# Fitting a minibinder to a Bacillales lipoprotein

How can a small protein grip a surface that mixes exposed charges with nonpolar patches? The helical site on this Bacillales lipoprotein posed that problem: its glycines, tyrosine and isoleucine lay among lysines and acidic residues, which interact readily with water.

Target sequence: MLNGFRVITSGVVLGAILLSGCNNSAEPDEAQQEKSPVMNENPDSNTGETQNAEVIKKGVGDVIQSIKGLESEISTEADSEKIQEMGKEISSTWDSIEKQVEGEYPNWYERIEKNLYPLIGESGNPDKDLEKIKRLSEATKEDLQLFLEEVR

Starting minibinder, 70 residues: DLAEKIEDYLEQKRYLGLFLLWRFQNALAKNPDPARRREIYRETARELRKFIEKFARRGARLLREIEAAA

In silico complex, binder last:
């Protein structure tokens, strides 16, 4: 019975359906208005621009280092569980800055995530394609390094 | 190009959803203890909430871009 319907398929599809029910976490209009938390409702602070840049630069550097760690694991033993764990670290590190990048650099945000999310996803694949992970790692690091030059 | 943005949205959502699913399955396979399994469910729920909120935000933006181009 279960063979014809893989038990794995349900999570992604259901996630899309559930999105319509609780979709107010996004900042629909001006990025300047809600690109970050509401910790101070002050409208604009040009000084905050400097602090955001430092946070973004540090976070981007941390993501690059996490990707380098993943590449090192692939080059040595390529332990599947370690690779998945490192994919989670990359994801968590990016999550710490991704809304700020989206708000300040929306085109860079889209460019970076195009390779970053497939990289994270494939790192978790039980039948992972190591050559694909290597290719995506290189592409993502290149985007992040170029982005660092934009922020500096 | 809107077609590419739609494809990217769908692909990124698929990859992150599968990543969450695979981590969940791996964690359950390694932990037979009921208390540990309950913690795995709680963690997965938190991650799923973040996933839903992220792609609701991105989906809403994509929808606005499509409507603006019409």
């Amino acid at each position: 019975m279960l063979n014809g319907f893989r038990v794995i398929t349900s999570g992604v599809v259901l996630g899309a359906i559930l999105l319509s029910g609780c979709n107010n976490s996004a900042e629909p209009d001006e990025a300047q208005q809600e690109k970050s938390p509401v910790m101070n409702e002050n409208p604009d602070s040009n000084t905050g621009e400097t602090q955001n840049a430092e946070v973004i630069k540090k976070g981007v550097g941390d993501v690059i280092q996490s990707i380098k760690g993943l590449e090192s694991e692939i080059s040595t033993e390529a332990d599947s569980e370690k690779i998945q764990e490192m994919g989670k670290e990359i994801s968590s590190t990016w999550d710490s800055i991704e809304k700020q990048v989206e708000g300040e650099y929306p085109n860079w945000y889209e460019r970076i995530e195009k390779n970053l999310y497939p990289l994270i996803g494939e790192s978790g694949n039980p039948d992972k394609d190591l050559e694909k992970i290597k290719r995506l790692s290189e592409a993502t690091k290149e985007d992040l390094q170029l982005f660092l030059e934009e922020v500096r | 190009d809107l077609a590419e943005k739609i494809e990217d949205y769908l692909e990124q959502k698929r990859y992150l959803g599968l990543f969450l699913l695979w981590r969940f399955q791996n964690a359950l396979a390694k932990n037979p203890d009921p208390a540990r399994r309950r913690e795995i469910y709680r963690e997965t729920a938190r991650e799923l909430r973040k996933f839903i909120e992220k792609f609701a935000r991105r989906g809403a933006r994509l929808l606005r871009e499509i409507e603006a181009a019409a």

Each step edited the reference, meaning the best design so far. All structures and outcomes were computed, and none was tested experimentally.

## 1. F19Y/K54N/A56F

F19Y/K54N/A56F was strongly disfavored by the calculation. On binder helix 1, Tyr19 hydrogen-bonded to the target backbone but lost the packing Phe19 had with target Gly87. On helix 2, Asn54 offered only hydrogen bonds where lysine had formed salt bridges with target Asp95 and Glu98. Position 56 had no steady partner. The lost charge was a plausible cause, though not isolated.

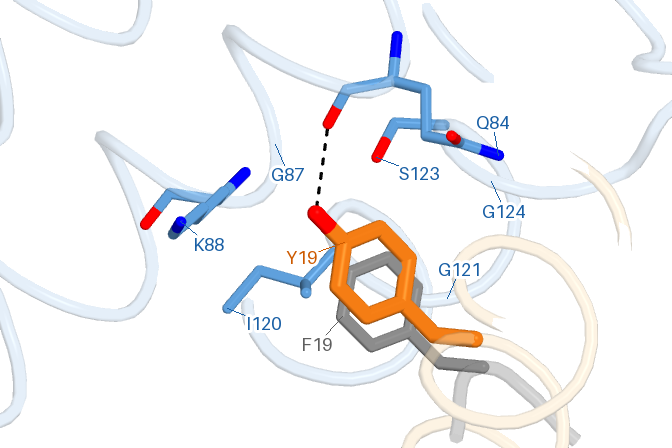
F19Y near target Gly87, Lys88 and Ile120, with the old side chain gray, the new one orange and target residues blue. Here and below, any dashes link polar atoms that lie close in one sampled model; only those that persist from model to model count as bonds in the text.

## 2. E47R

E47R underperformed badly in silico. Glu47, on binder helix 2, had paired with target Lys88. Arginine found no lasting partner and the binder shifted, suggesting that a negative charge suited this spot.

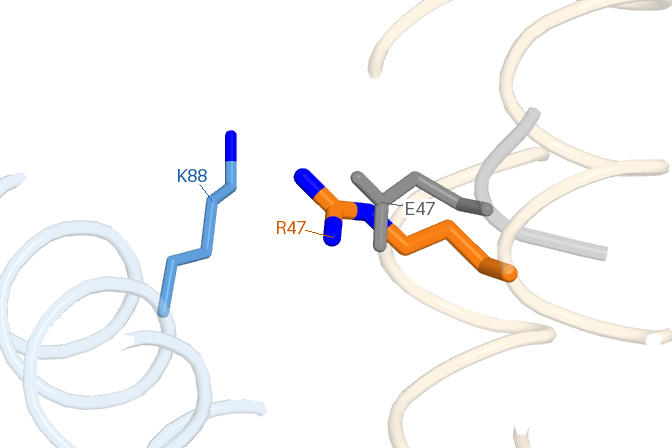
E47R with target Lys88.

## 3. R14F/I52M/R57V

R14F/I52M/R57V was predicted to be very harmful. The binder adopted a different pose, with Phe14 only grazing the target and Met52 lacking isoleucine's contact with target Leu18. Binder Val57, short and neutral, could not replace the salt bridges to target Glu98 and Glu102.

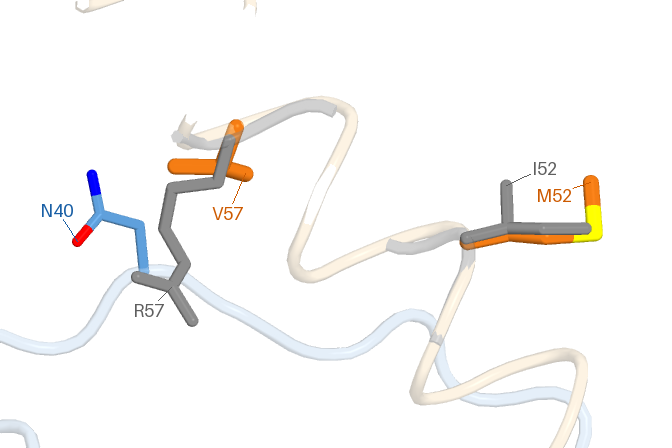
R57V and I52M with target Asn40, the old binder overlaid on the new pose.

## 4. F19D/K30Y/A56W

The calculation heavily disfavored F19D/K30Y/A56W and could not place the binder reliably. Binder Phe19 had covered target Ile120 and nearby glycines, while Lys30 had paired with target Glu81. Burying aspartate on that nonpolar patch would probably be costly, although the other edits may have contributed.

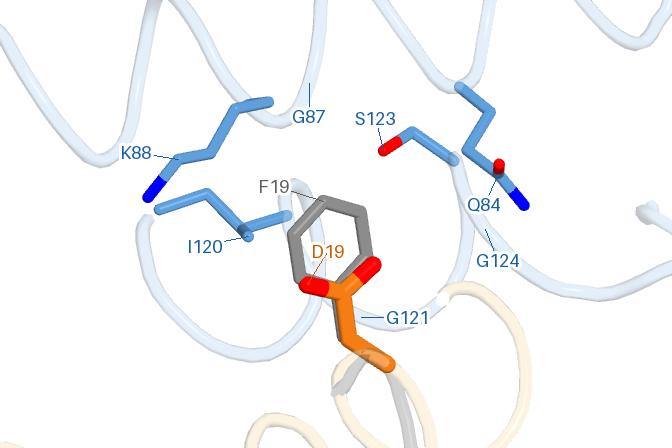
F19D overlaid on the earlier pose, near target Gly87, Ile120 and Gly121.

## 5. R14E/K54R

R14E/K54R outperformed the start in silico and became the reference. Binder Arg54 kept lysine's interactions with target Asp95, Glu98 and Tyr117 and added packing against Glu98, perhaps through its broader charged group. As the pose shifted, binder Glu14 and Leu21 reached target Val13 and Val12, respectively. Either edit could have supplied the gain.

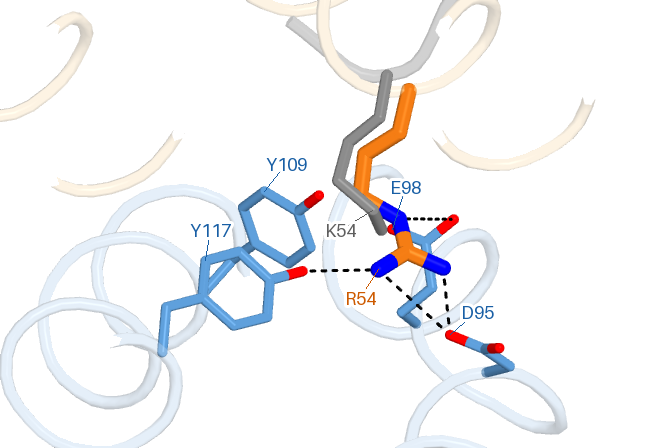
K54R among target Asp95, Glu98 and Tyr117.

## 6. D8Q/Q12Y/R23Y

D8Q/Q12Y/R23Y underperformed by a wide margin in silico. On binder helix 1, neutral Gln8 lost a salt bridge to target Lys114, Tyr12 stayed against target Tyr117, and Tyr23 gained a hydrogen bond to target Glu85. That gain apparently could not offset the losses, which included the hydrogen bond from binder Tyr15 to target Lys132.

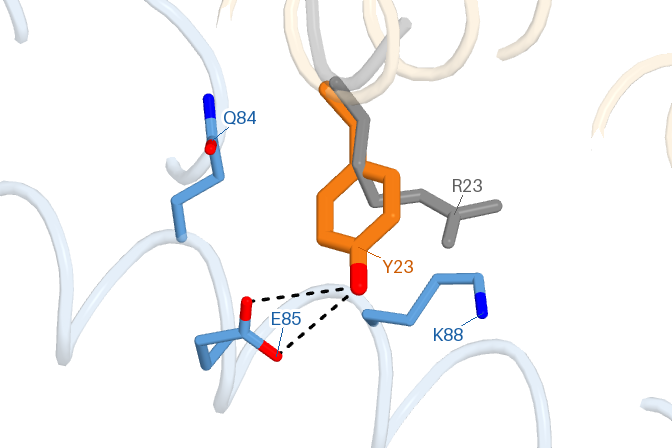
R23Y with target Gln84, Glu85 and Lys88, the old binder overlaid on the new pose.

## 7. W22F/A60Y

W22F/A60Y was predicted to do considerable harm. Binder Phe22 still lay against target Gly124, Asn125 and Pro126, and position 60 remained without a steady partner. The pose moved, but the contacts did not clearly explain so large a drop.

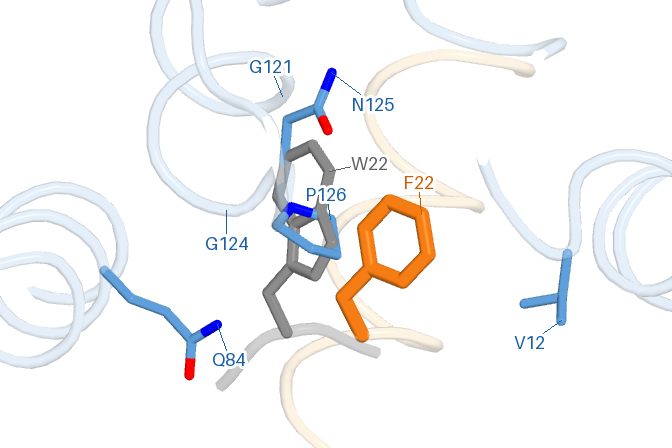
W22F beside target Gly124, Asn125 and Pro126.

## 8. R57M

R57M was disfavored by the calculation. Methionine is long and flexible but uncharged, and this helix 2 position lost its salt bridges to target Glu98 and Glu102. Reach alone seemed insufficient opposite those acids.

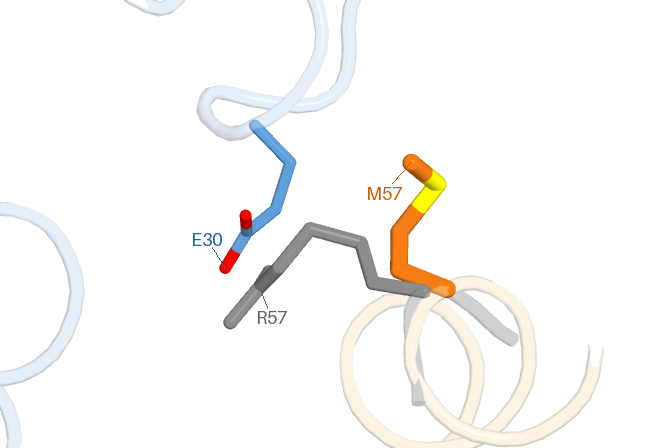
R57M with target Glu30, the old binder overlaid on the new pose.

## 9. K30R/R54Y

K30R/R54Y severely underperformed in silico, yielding no dependable arrangement of the complex. Binder Arg30 preserved the charge that had faced target Glu81, whereas Tyr54 removed the one facing target Asp95 and Glu98. The latter was therefore the likelier cause.

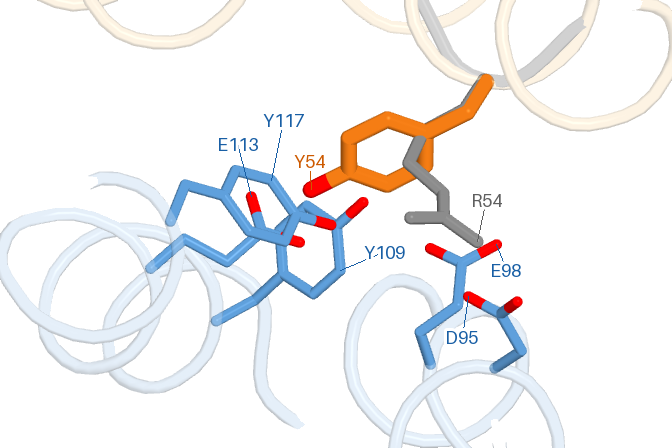
R54Y overlaid on the earlier pose, near target Asp95, Glu98 and Tyr117.

## 10. K13M

K13M was predicted to be harmless but offered no clear gain, so the reference stayed. This helix 1 side chain traded contact with target Ile17 for target Val13, apparently an even exchange of nonpolar partners.

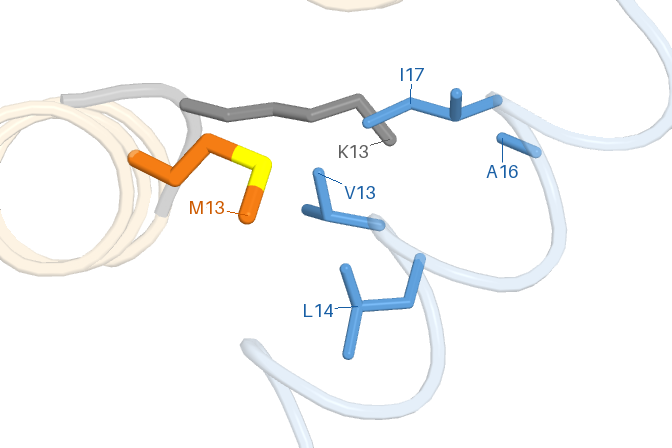
K13M near target Val13 and Ile17.

## 11. K5Q/E53P/R61N

The calculation strongly disfavored K5Q/E53P/R61N and left the binder's placement uncertain. Binder Lys5 had only brushed target Glu110, but Arg61 had formed salt bridges with target Glu102 and Glu110. Besides that loss of charge, Pro53 may have disrupted binder helix 2, since proline cannot donate a backbone hydrogen bond.

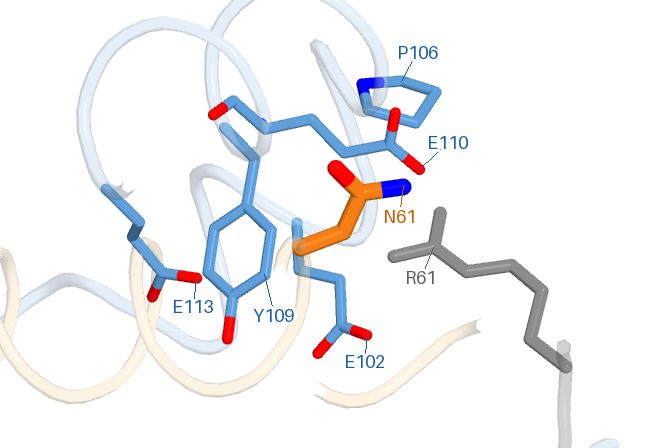
R61N overlaid on the earlier pose, near target Glu102 and Glu110.

## 12. Y15L/A60I

Y15L/A60I underperformed the reference in silico. Binder Tyr15 had spanned target Tyr117, Pro118 and Gly121 and hydrogen-bonded to target Lys132. Leucine, lacking both ring and hydroxyl, retained only Pro118. This probably mattered more than binder Ile60, which made no persistent target contact.

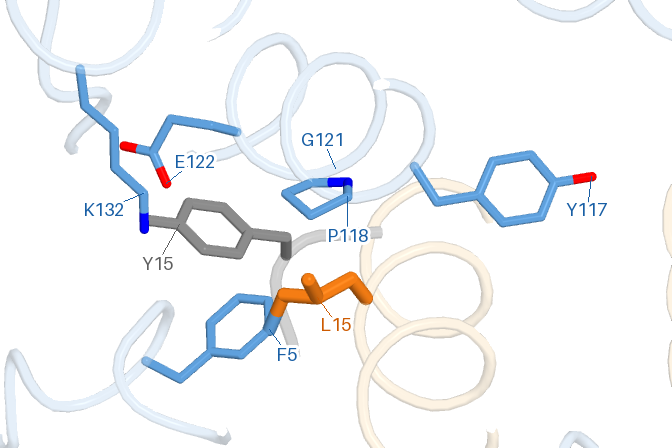
Y15L with target Tyr117, Pro118, Gly121 and Lys132.

## 13. E53R/R61G

E53R/R61G was predicted to be highly harmful. Binder Arg53 merely skimmed target Glu27 and Pro28, while Gly61 gave up the salt bridges to target Glu102 and Glu110. Glycine's flexibility may also have loosened helix 2.

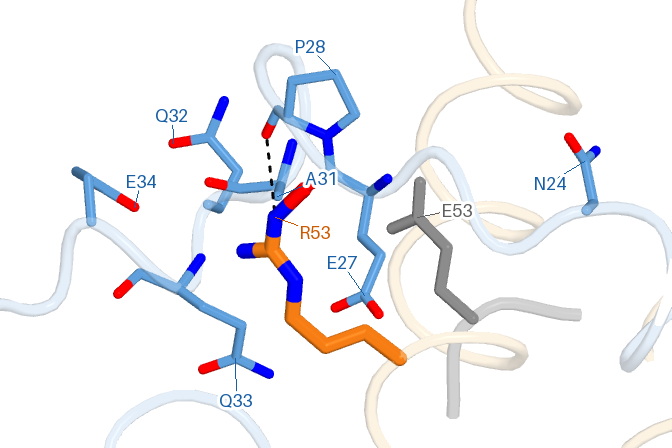
E53R near target Glu27 and Pro28.

## 14. L16F

L16F was sharply disfavored by the calculation. On binder helix 1, phenylalanine touched target Tyr117 and Ile120 just as leucine had. The unchanged partners explained little, but a rigid ring may have fitted the space poorly.

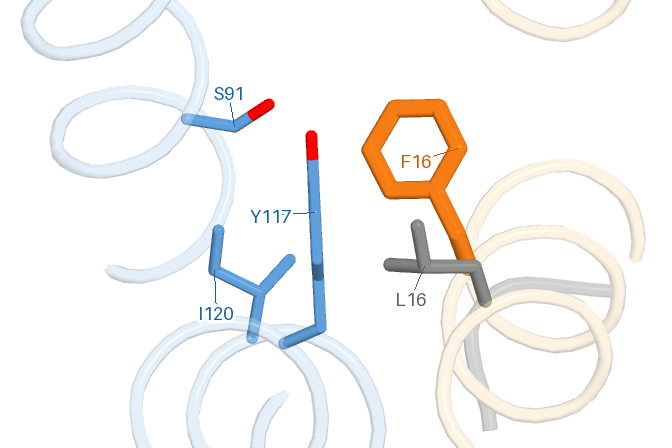
L16F beside target Ser91, Tyr117 and Ile120.

## 15. L16M

L16M was predicted to be helpful and was carried into the reference. Binder Met16 also rested on target Tyr117 and Ile120. Shape was thus a plausible explanation: an unbranched, flexible chain can adapt where leucine or phenylalanine cannot.

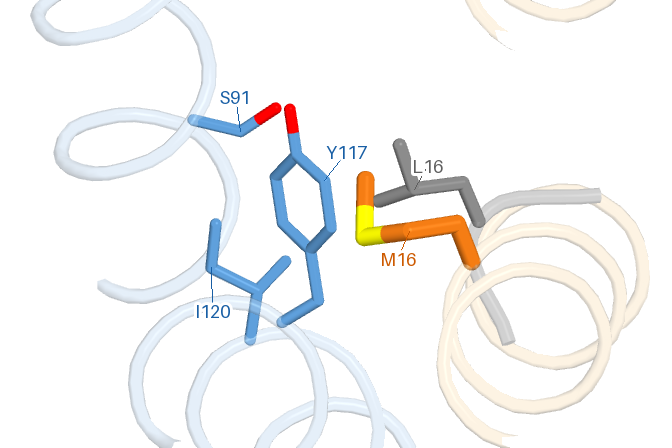
L16M beside target Ser91, Tyr117 and Ile120.

## 16. K5R/Q12L/L20I

The calculation favored K5R/Q12L/L20I, making it the new reference. Binder Gln12 had touched only target Tyr117, whereas leucine also reached target Glu113, Lys114 and Pro118. Binder Arg5 kept the salt bridge to target Glu110, which binder Arg58 now shared, and Ile20 had no steady partner. Broader nonpolar packing may have helped, but no edit was tested alone.

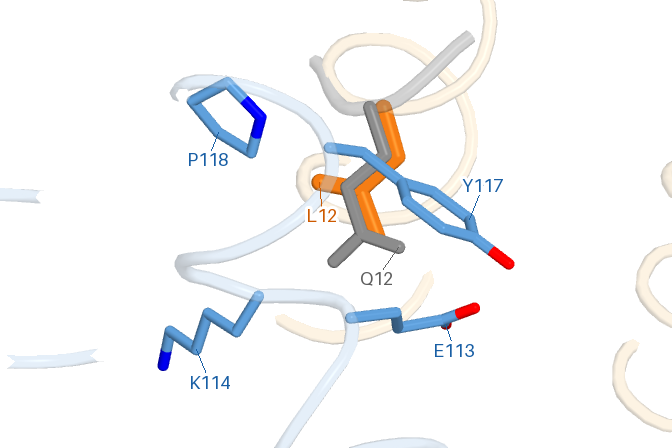
Q12L among target Glu113, Lys114, Tyr117 and Pro118.

## 17. M16Y/A56H

M16Y/A56H underperformed in silico. Binder Tyr16 gained a hydrogen bond to target Ser91 but lost contact with target Ile120, while binder His56 made only glancing contact. As in step 14, an aromatic ring seemed ill suited to position 16.

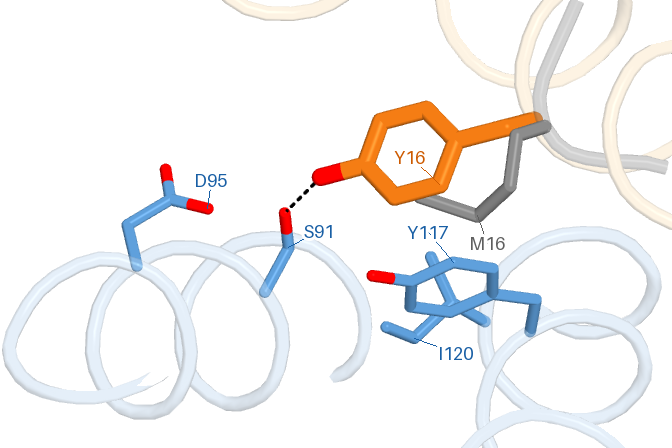
M16Y near target Ser91, Tyr117 and Ile120.

## 18. N26G/R54K

N26G/R54K was predicted to be harmful. Gly26, on binder helix 1, lost hydrogen bonds to target Glu81 and Gln84. Binder Lys54 exchanged target Asp95 for Glu113 as a salt bridge partner and hydrogen-bonded to target Tyr109 and Tyr117. The outcome fitted a preference for arginine, though losing asparagine could equally explain it.

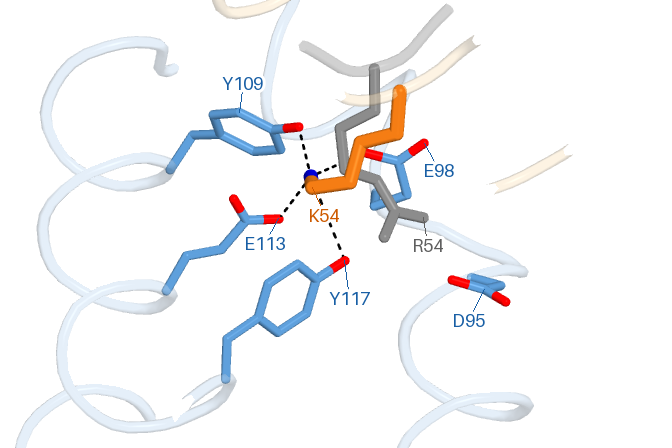
R54K among target Asp95, Glu98, Glu113 and Tyr117.

## What this target wants from a binder

The best design came from step 16 and carried K5R/Q12L/R14E/L16M/L20I/K54R. It far outperformed the start in silico, with a confidently predicted interface.

Final sequence: DLAERIEDYLELKEYMGLFILWRFQNALAKNPDPARRREIYRETARELRKFIERFARRGARLLREIEAAA

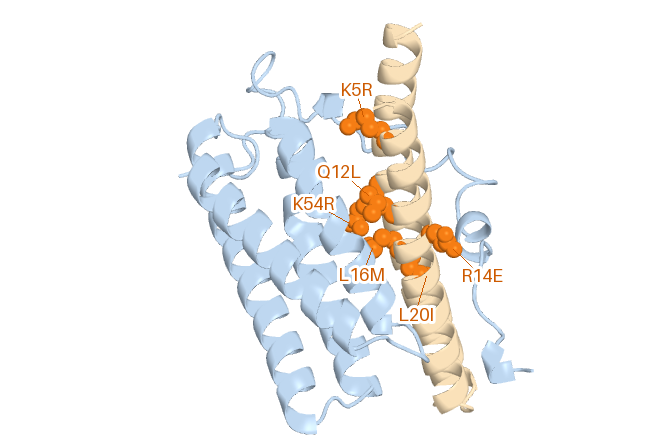
The final complex, with the target pale blue, the binder pale orange and side chains that differ from the start as orange spheres.

On binder helix 1, the predictions favored nonpolar coverage of the target from Tyr117 to Pro126: leucine at 12, flexible methionine at 16, and the rings of Tyr15, Phe19 and Trp22. Binder Asp8, Asn26 and Lys30 supplied flanking polar contacts.

On helix 2, they favored complementary charge: Glu47 opposite target Lys88, and arginines at 54, 57, 58 and 61 opposite target Asp95, Glu98, Glu102, Glu110 and Glu113.

Single edits argued against reversing the charge at binder position 47, removing it at 57, or placing phenylalanine at 16. Less directly, combined edits suggested avoiding added polarity at 19, smaller side chains at 15, 22 or 26, neutral residues at 54 or 61, and new prolines or glycines within the helices.